Reshaping a minibinder against a hemerythrin domain protein

The starting design is a 94-residue minibinder that lays its first two helices across a largely helical target, a hemerythrin domain-containing protein from Microbispora.

The target sequence, which may be one domain of that protein: MIHRAMRNDLHRLRALAEDLDAGRRRADPARAAAVARYTEDVCAAIHHHHTSEDEVVWPVIERSAGAAVDLTDLSDDHSELDPLLARVRVTAQAFAGGGGAGDLAAALRMLSELIDEHIEEEECRIFPVIET

The starting binder: MEKILKKLREDLKEINEIEKKFFERAENLKTSEEYKRFFEIYFKIEEVIEIDIEARNEIQDKIIKGEEDDDIEEYVKELEDIEEKIKKIKKALQ

Here is the predicted structure of the unmutated complex.
Amino acid sequence: MIHRAMRNDLHRLRALAEDLDAGRRRADPARAAAVARYTEDVCAAIHHHHTSEDEVVWPVIERSAGAAVDLTDLSDDHSELDPLLARVRVTAQAFAGGGGAGDLAAALRMLSELIDEHIEEEECRIFPVIET
Amino acid sequence: MEKILKKLREDLKEINEIEKKFFERAENLKTSEEYKRFFEIYFKIEEVIEIDIEARNEIQDKIIKGEEDDDIEEYVKELEDIEEKIKKIKKALQ
Repeated sequence: MIHRAMRNDLHRLRALAEDLDAGRRRADPARAAAVARYTEDVCAAIHHHHTSEDEVVWPVIERSAGAAVDLTDLSDDHSELDPLLARVRVTAQAFAGGGGAGDLAAALRMLSELIDEHIEEEECRIFPVIET
Repeated sequence: MEKILKKLREDLKEINEIEKKFFERAENLKTSEEYKRFFEIYFKIEEVIEIDIEARNEIQDKIIKGEEDDDIEEYVKELEDIEEKIKKIKKALQ
């Protein structure tokens, strides 16, 4: 499942942003643009995944399981993700434009923590339903 | 590295288009067997997307860090595996 990739990619990206913020790494304008591209790719993959779940996969599971399952909580969790994804995207563009990496690192920390919680809840709820 | 990254992005676009068409089947599922087949294929599509995205992001991270390495052959093999899996998914959808 894509969850392992999402978690691993965020962890690496967060560590990179923290190094940039601390001055342990420096980025010329080309590398700063590459960081923003990398960040955008990660955010787009997360957004695509949860949009696919909300629009297609969750409805299919609900139809298959009938009234025995309610996935509204998982969709509500996805609603919490969208503002954080937007913040990560904005702070990454600010970094690429010459700003500091501090806001990007903070946004990535928050996103990484929320994704970890969301993935655990999702797997706990969905795995038993699919097995039936 | 840049050539591999470009191919990974092209293949990701292709598998995402396949997934979009595949999702249209969700509205017509009726039998237990149709639901089982839908999830079987869905997880194969998700596997390809996961492998592709992880490789793409690992390459981007290495390029940004300036890490020269000899992993090019490993990424070429992974790209070939992705493209083979895409072919199998297309056949399963016929």

At one end of the interface, the binder's F23, L29, Y35, F38, F39 and Y42 gather around a hydrophobic patch formed by target V56, V57, V60 and I61. The middle is more polar: binder E19 hydrogen-bonds to target H48, and binder R9 and R56 form salt bridges with target D41. At the far end, binder I64 nestles among target L16, A34, V35 and Y38. All structures and binding outcomes here are computed predictions, with no experiments behind them.

Each mutant changes only the binder and is compared with the best design so far, from which it is made.

The first mutation is I to L at position 53, in the second helix, where isoleucine rests against target A45. Predicted binding is essentially unchanged. Leucine touches the same alanine, so the two similar side chains seem interchangeable here. The starting design stays.

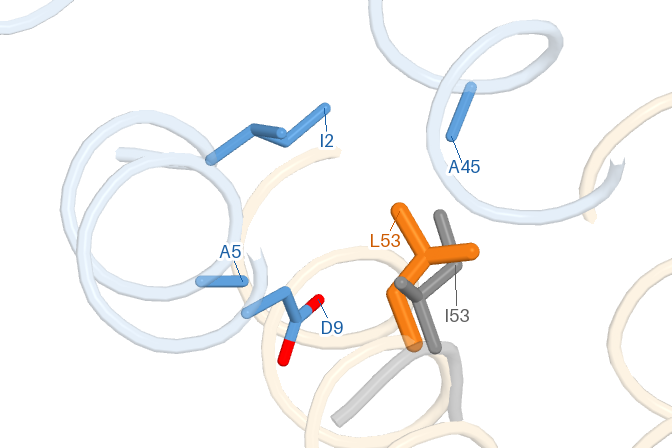
I to L at position 53 near target A45, with the old side chain gray, the new one orange and target residues blue. These views use one predicted model apiece and draw its polar contacts as dashes; the text counts only contacts that most of the models share.

The next mutant combines that I to L at position 53 with R to K at position 9 and R to Q at position 56. Both arginines pair with target D41. The set is predicted to impair binding. K9 keeps its salt bridge, but Q56 makes no lasting contact. Losing R56's charge and backbone hydrogen bond is a plausible cause, though it is not tested alone.

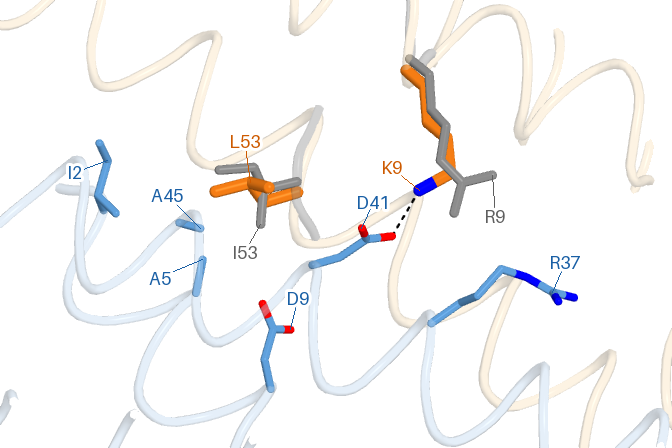
I to L at position 53 and R to K at position 9, with target R37, D41 and A45.

Three mutations in the second helix follow: Y to I at position 35, F to L at position 38 and E to M at position 58. Both rings touch target V60, Y35 also reaches target R63 and S64, and E58 grazes target R12. Together they are predicted to diminish binding. I35 no longer reaches R63, L38 lets go of V60, and M58 stays peripheral. The smaller side chains probably cover the patch less well.

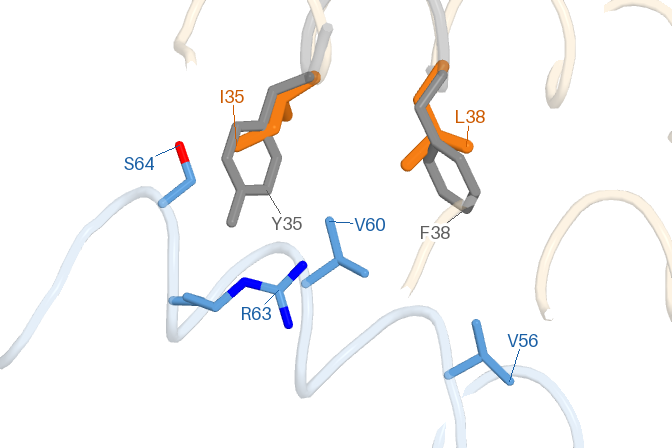
Y to I at position 35 and F to L at position 38, facing target V60, R63 and S64.

Another mutant carries F to W at position 23, Y to D at position 42 and E to W at position 67. F23 lies against target S52, V56 and V57, Y42 shares V57, and E67, in a loop, brushes target R25. The combination is predicted to impair binding. W23 loses V57, D42 and W67 find no stable partner, and binder E19 loses its hydrogen bond. A charge beside the hydrophobic patch may be part of the cost.

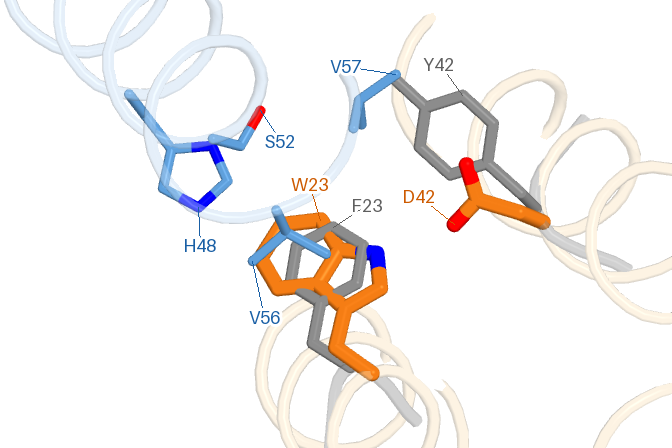
F to W at position 23 and Y to D at position 42, with target S52, V56 and V57.

E to K at position 27 reverses the charge of a first-helix residue that only skims target R63. Predicted binding holds steady, and the mutation is not kept. Lysine stays just as aloof, suggesting that no important charge pair is at stake.

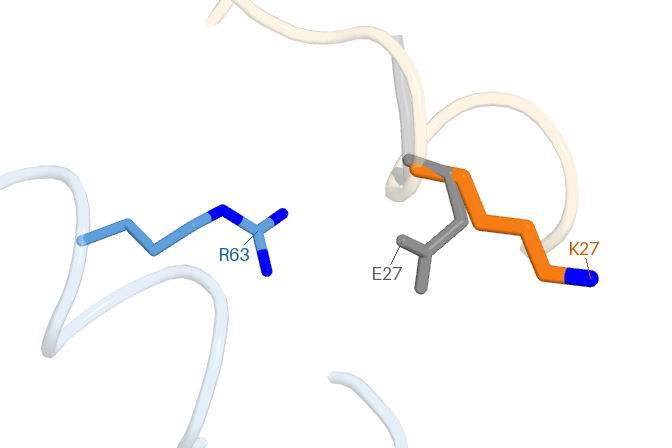
E to K at position 27 beside target R63.

Next come N to L at position 16, Y to F at position 35 and E to L at position 54. N16 grazes target H48, Y35 sits on the hydrophobic patch, and E54 makes a salt bridge to target R4 and a hydrogen bond to target N8. This mutant is predicted to improve binding and becomes the best design so far. Binder L16 now packs against H48, F35 keeps the tyrosine's contacts, and L54 lies on target A5 and N8. Binder E50 gains hydrogen bonds to the backbone of target R4 and A5, and the backbone of binder L29 bonds to target R63. These gains may outweigh the lost polar pairs, but no single mutation can take the credit.

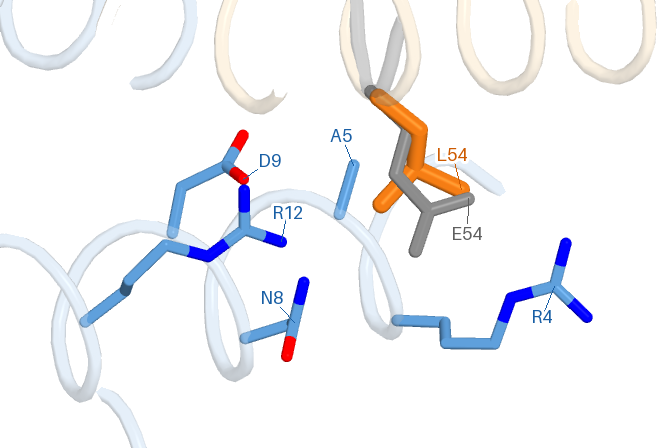
E to L at position 54 among target R4, A5 and N8.

On this new background, E to F at position 19 replaces the glutamate that hydrogen-bonds to target H48. It is predicted to diminish binding sharply. The ring packs against the histidine but cannot supply that bond, and binder E50 and R56 lose their bonds to the target backbone. Packing appears a poor substitute for the polar contact.

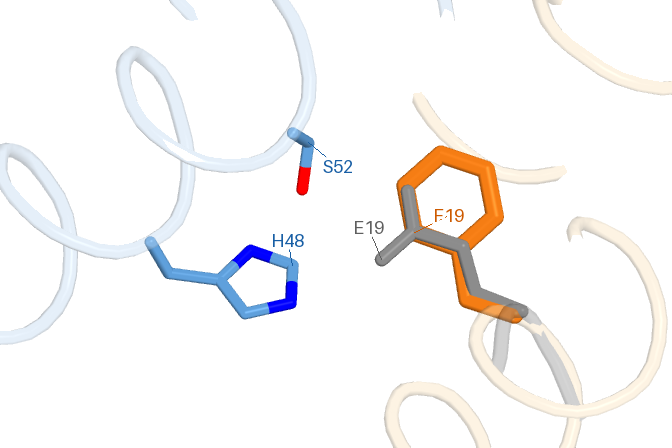
E to F at position 19, with target H48 and S52.

I to W at position 64 enlarges the side chain held among target L16, A34, V35 and Y38. This is predicted to impair binding. Tryptophan reaches target A27 and R31 but gives up A34 and Y38, while binder R56 and Q60 lose hydrogen bonds to target D41. Its bulk may unseat this stretch of helix.

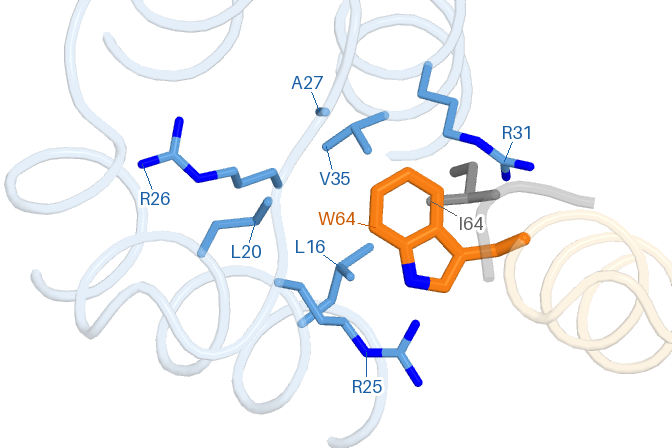
I to W at position 64 among target L16, A27, R31 and V35.

The following mutant has L to D at position 29, F to L at position 38 and L to F at position 54. L29, in a loop, joins F38 on target V60, while L54 touches target A5 and N8. The trio is predicted to impair binding severely. Neither D29 nor L38 holds on to the target, F54 keeps only A5, and binder A26 and E50 lose hydrogen bonds. Uncovering V60 probably contributes.

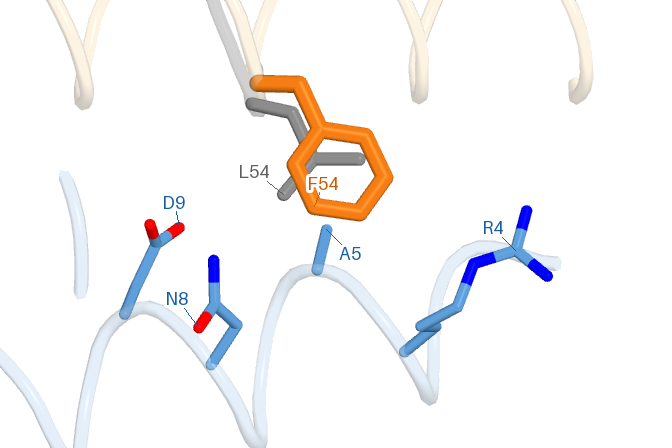
L to F at position 54, with target R4, A5, N8 and D9.

F to I at position 38 changes just one of the rings on target V60. By itself it is predicted to diminish binding greatly. Isoleucine makes no lasting contact, and its neighbours slip too: binder F23 loses target V57, L29 loses target V60, and A26 loses its bond to target R63. The ring seems to brace the whole cluster.

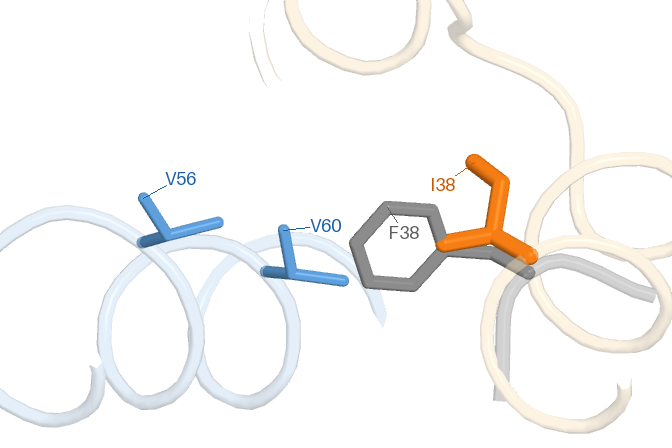
F to I at position 38 near target V56 and V60.

With E to H at position 19, a different polar residue replaces the partner of target H48. The swap is predicted to impair binding strongly. Histidine hardly meets H48 and forms no hydrogen bond to it. Taken with the phenylalanine result, this suggests that glutamate's charge or bonding geometry matters.

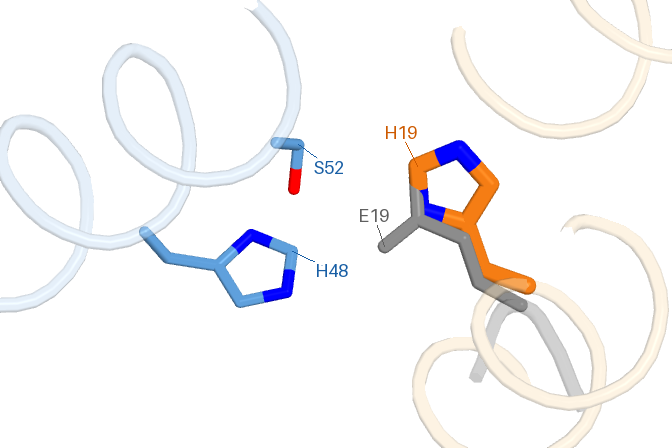
E to H at position 19, with target H48 and S52.

F to Y at position 23, F to V at position 35 and F to N at position 38 all alter rings lying along the target helix from S52 to S64. They are predicted to diminish binding by a wide margin. Y23 keeps its contacts, but V35 only brushes S64, N38 disengages, and binder L29 comes off target V60. Lost hydrophobic cover is again the likely reason.

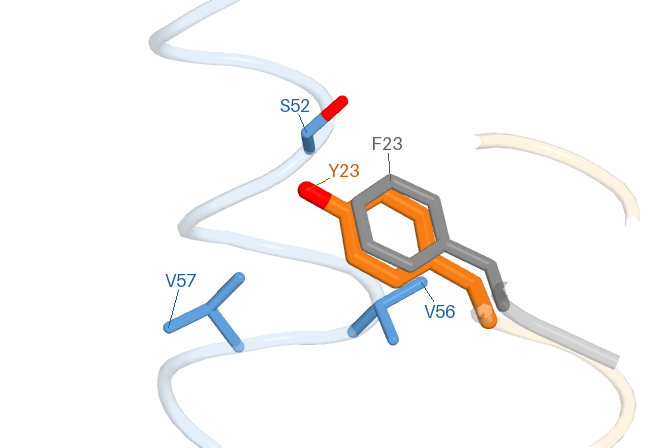
F to Y at position 23 against target S52, V56 and V57.

F to L at position 43 trims a second-helix side chain that lies against target M1 and I130. The mutation is predicted to boost binding and is carried forward. Leucine touches both residues only lightly, so the contacts do not explain the gain.

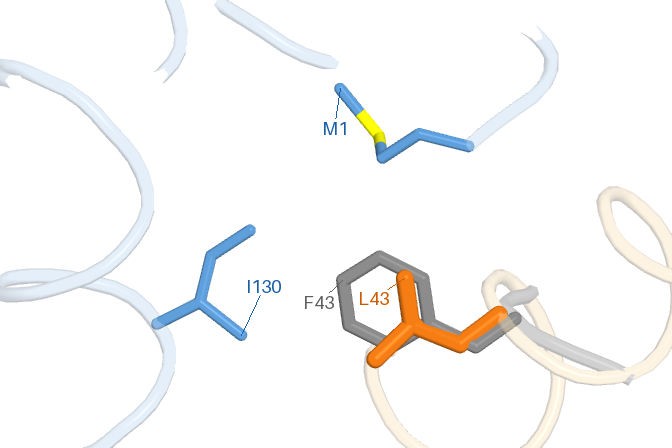
F to L at position 43, with target M1 and I130.

Then come R to K at position 9, F to Y at position 35 and F to L at position 39. R9 pairs with target D41, F35 touches target V60, R63 and S64, and F39 touches target V60, I61 and I130. This mutant is predicted to impair binding. Y35 adds a hydrogen bond to R63 and L39 keeps its partners, but K9 loses the salt bridge and binder R56 loses its bond to the D41 backbone. A looser hold on D41 could be responsible.

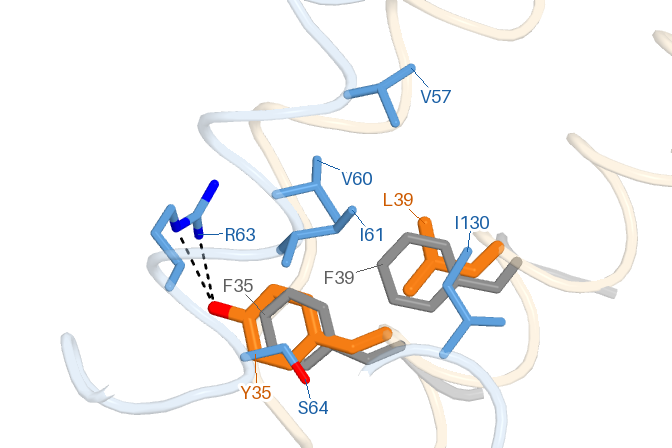
F to L at position 39 and F to Y at position 35, with target V60, I61, R63 and I130.

Another combination is E to L at position 46, N to Y at position 57 and I to L at position 64. E46 touches target M1, N57 hydrogen-bonds to target D9, and I64 fills the site around target V35. It is predicted to diminish binding steeply. L46 merely grazes target I2, Y57 trades D9 for target R12, and L64 loses target L16, A34 and Y38. The damage appears spread along the second helix.

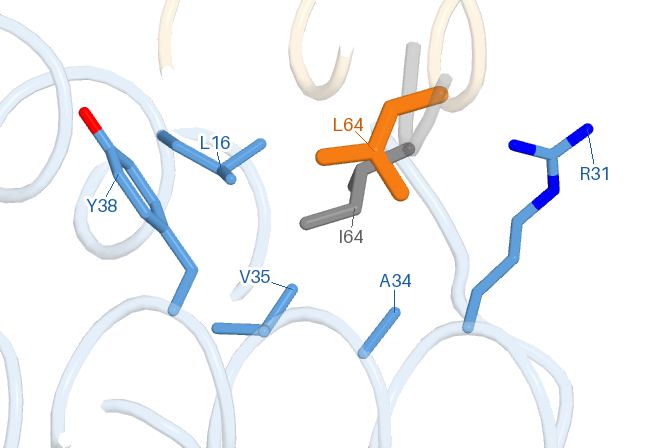
I to L at position 64 among target L16, R31, A34, V35 and Y38.

R to A at position 9 removes a side chain that pairs with target D41 but also sits near the like charge of target R37. The mutation is predicted to impair binding. Alanine reaches neither, and binder R56 again loses its backbone bond to D41. The salt bridge seems to be worth more than any repulsion costs.

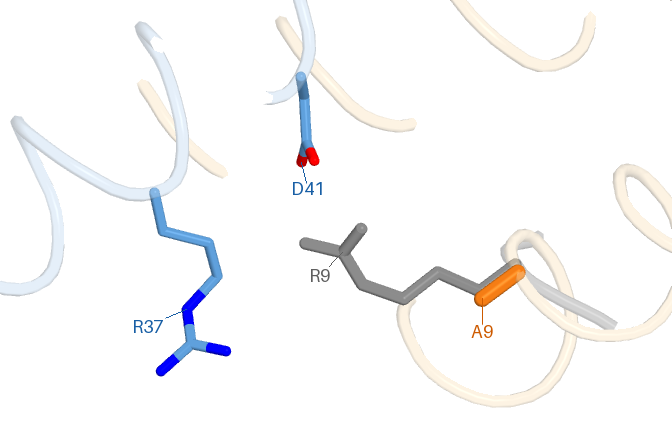
R to A at position 9, with target R37 and D41.

E to Q at position 27 neutralizes the glutamate that skims target R63. This is predicted to diminish binding. Glutamine makes the same faint contact, and lysine was tolerated here in the starting design, so the cause is unclear.

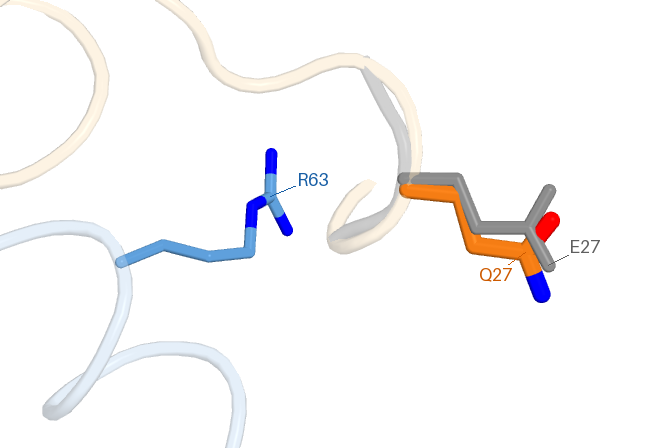
E to Q at position 27 beside target R63.

I to M at position 49 exchanges a second-helix residue resting on target I2. It is predicted to improve binding, and the mutation is kept. Methionine touches the same residue. Its flexible, unbranched chain may fit more comfortably, though no new contact confirms that.

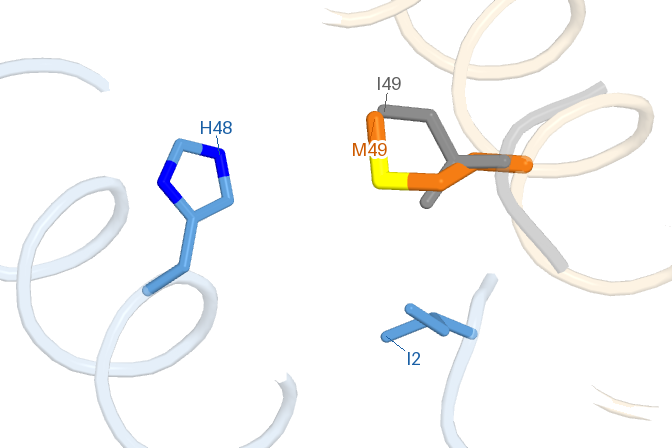
I to M at position 49, with target I2 and H48.

That mutant is the best overall. It carries N to L at position 16, Y to F at 35, F to L at 43, I to M at 49 and E to L at 54, which together are predicted to improve binding greatly over the start, with a confidently modelled interface.

The final binder: MEKILKKLREDLKEILEIEKKFFERAENLKTSEEFKRFFEIYLKIEEVMEIDILARNEIQDKIIKGEEDDDIEEYVKELEDIEEKIKKIKKALQ

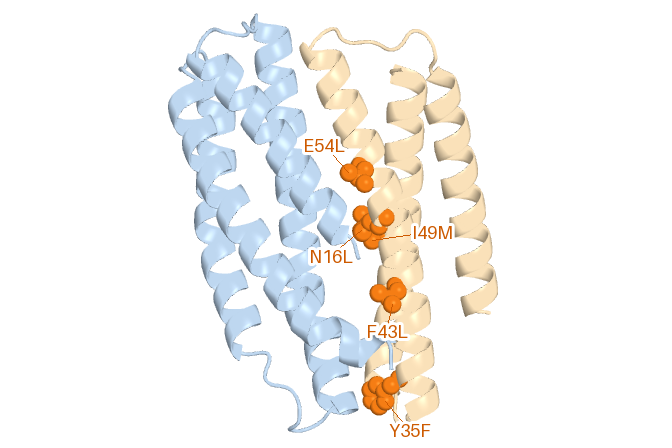
The final complex, with the target pale blue, the binder pale orange and side chains that differ from the start as orange spheres.

Against this target, the predictions favor generous hydrophobic cover over target V56, V57, V60 and I61, supplied by binder F23, L29, F35, F38, F39 and Y42. The case for a ring is clearest at position 38. At the other end they favor isoleucine at binder position 64, where tryptophan alone and leucine in combination both lose target A34 and Y38. Near the target's N-terminus they favor leucine at binder position 43 and methionine at 49. Leucines at 16 and 54 also fit, though they arrive only as part of a group.

Between the hydrophobic ends, the predictions favor keeping specific polar partners: binder E19 for target H48, binder R9, R56 and Q60 for target D41, binder N57 for target D9, and binder E50 for the backbone of target R4 and A5. Of these, only E19 and R9 are tested alone. The changes to avoid, on this evidence, are small or polar side chains in place of the cover on target V60, extra bulk at binder position 64, and mutations that break the polar links to target H48 or D41.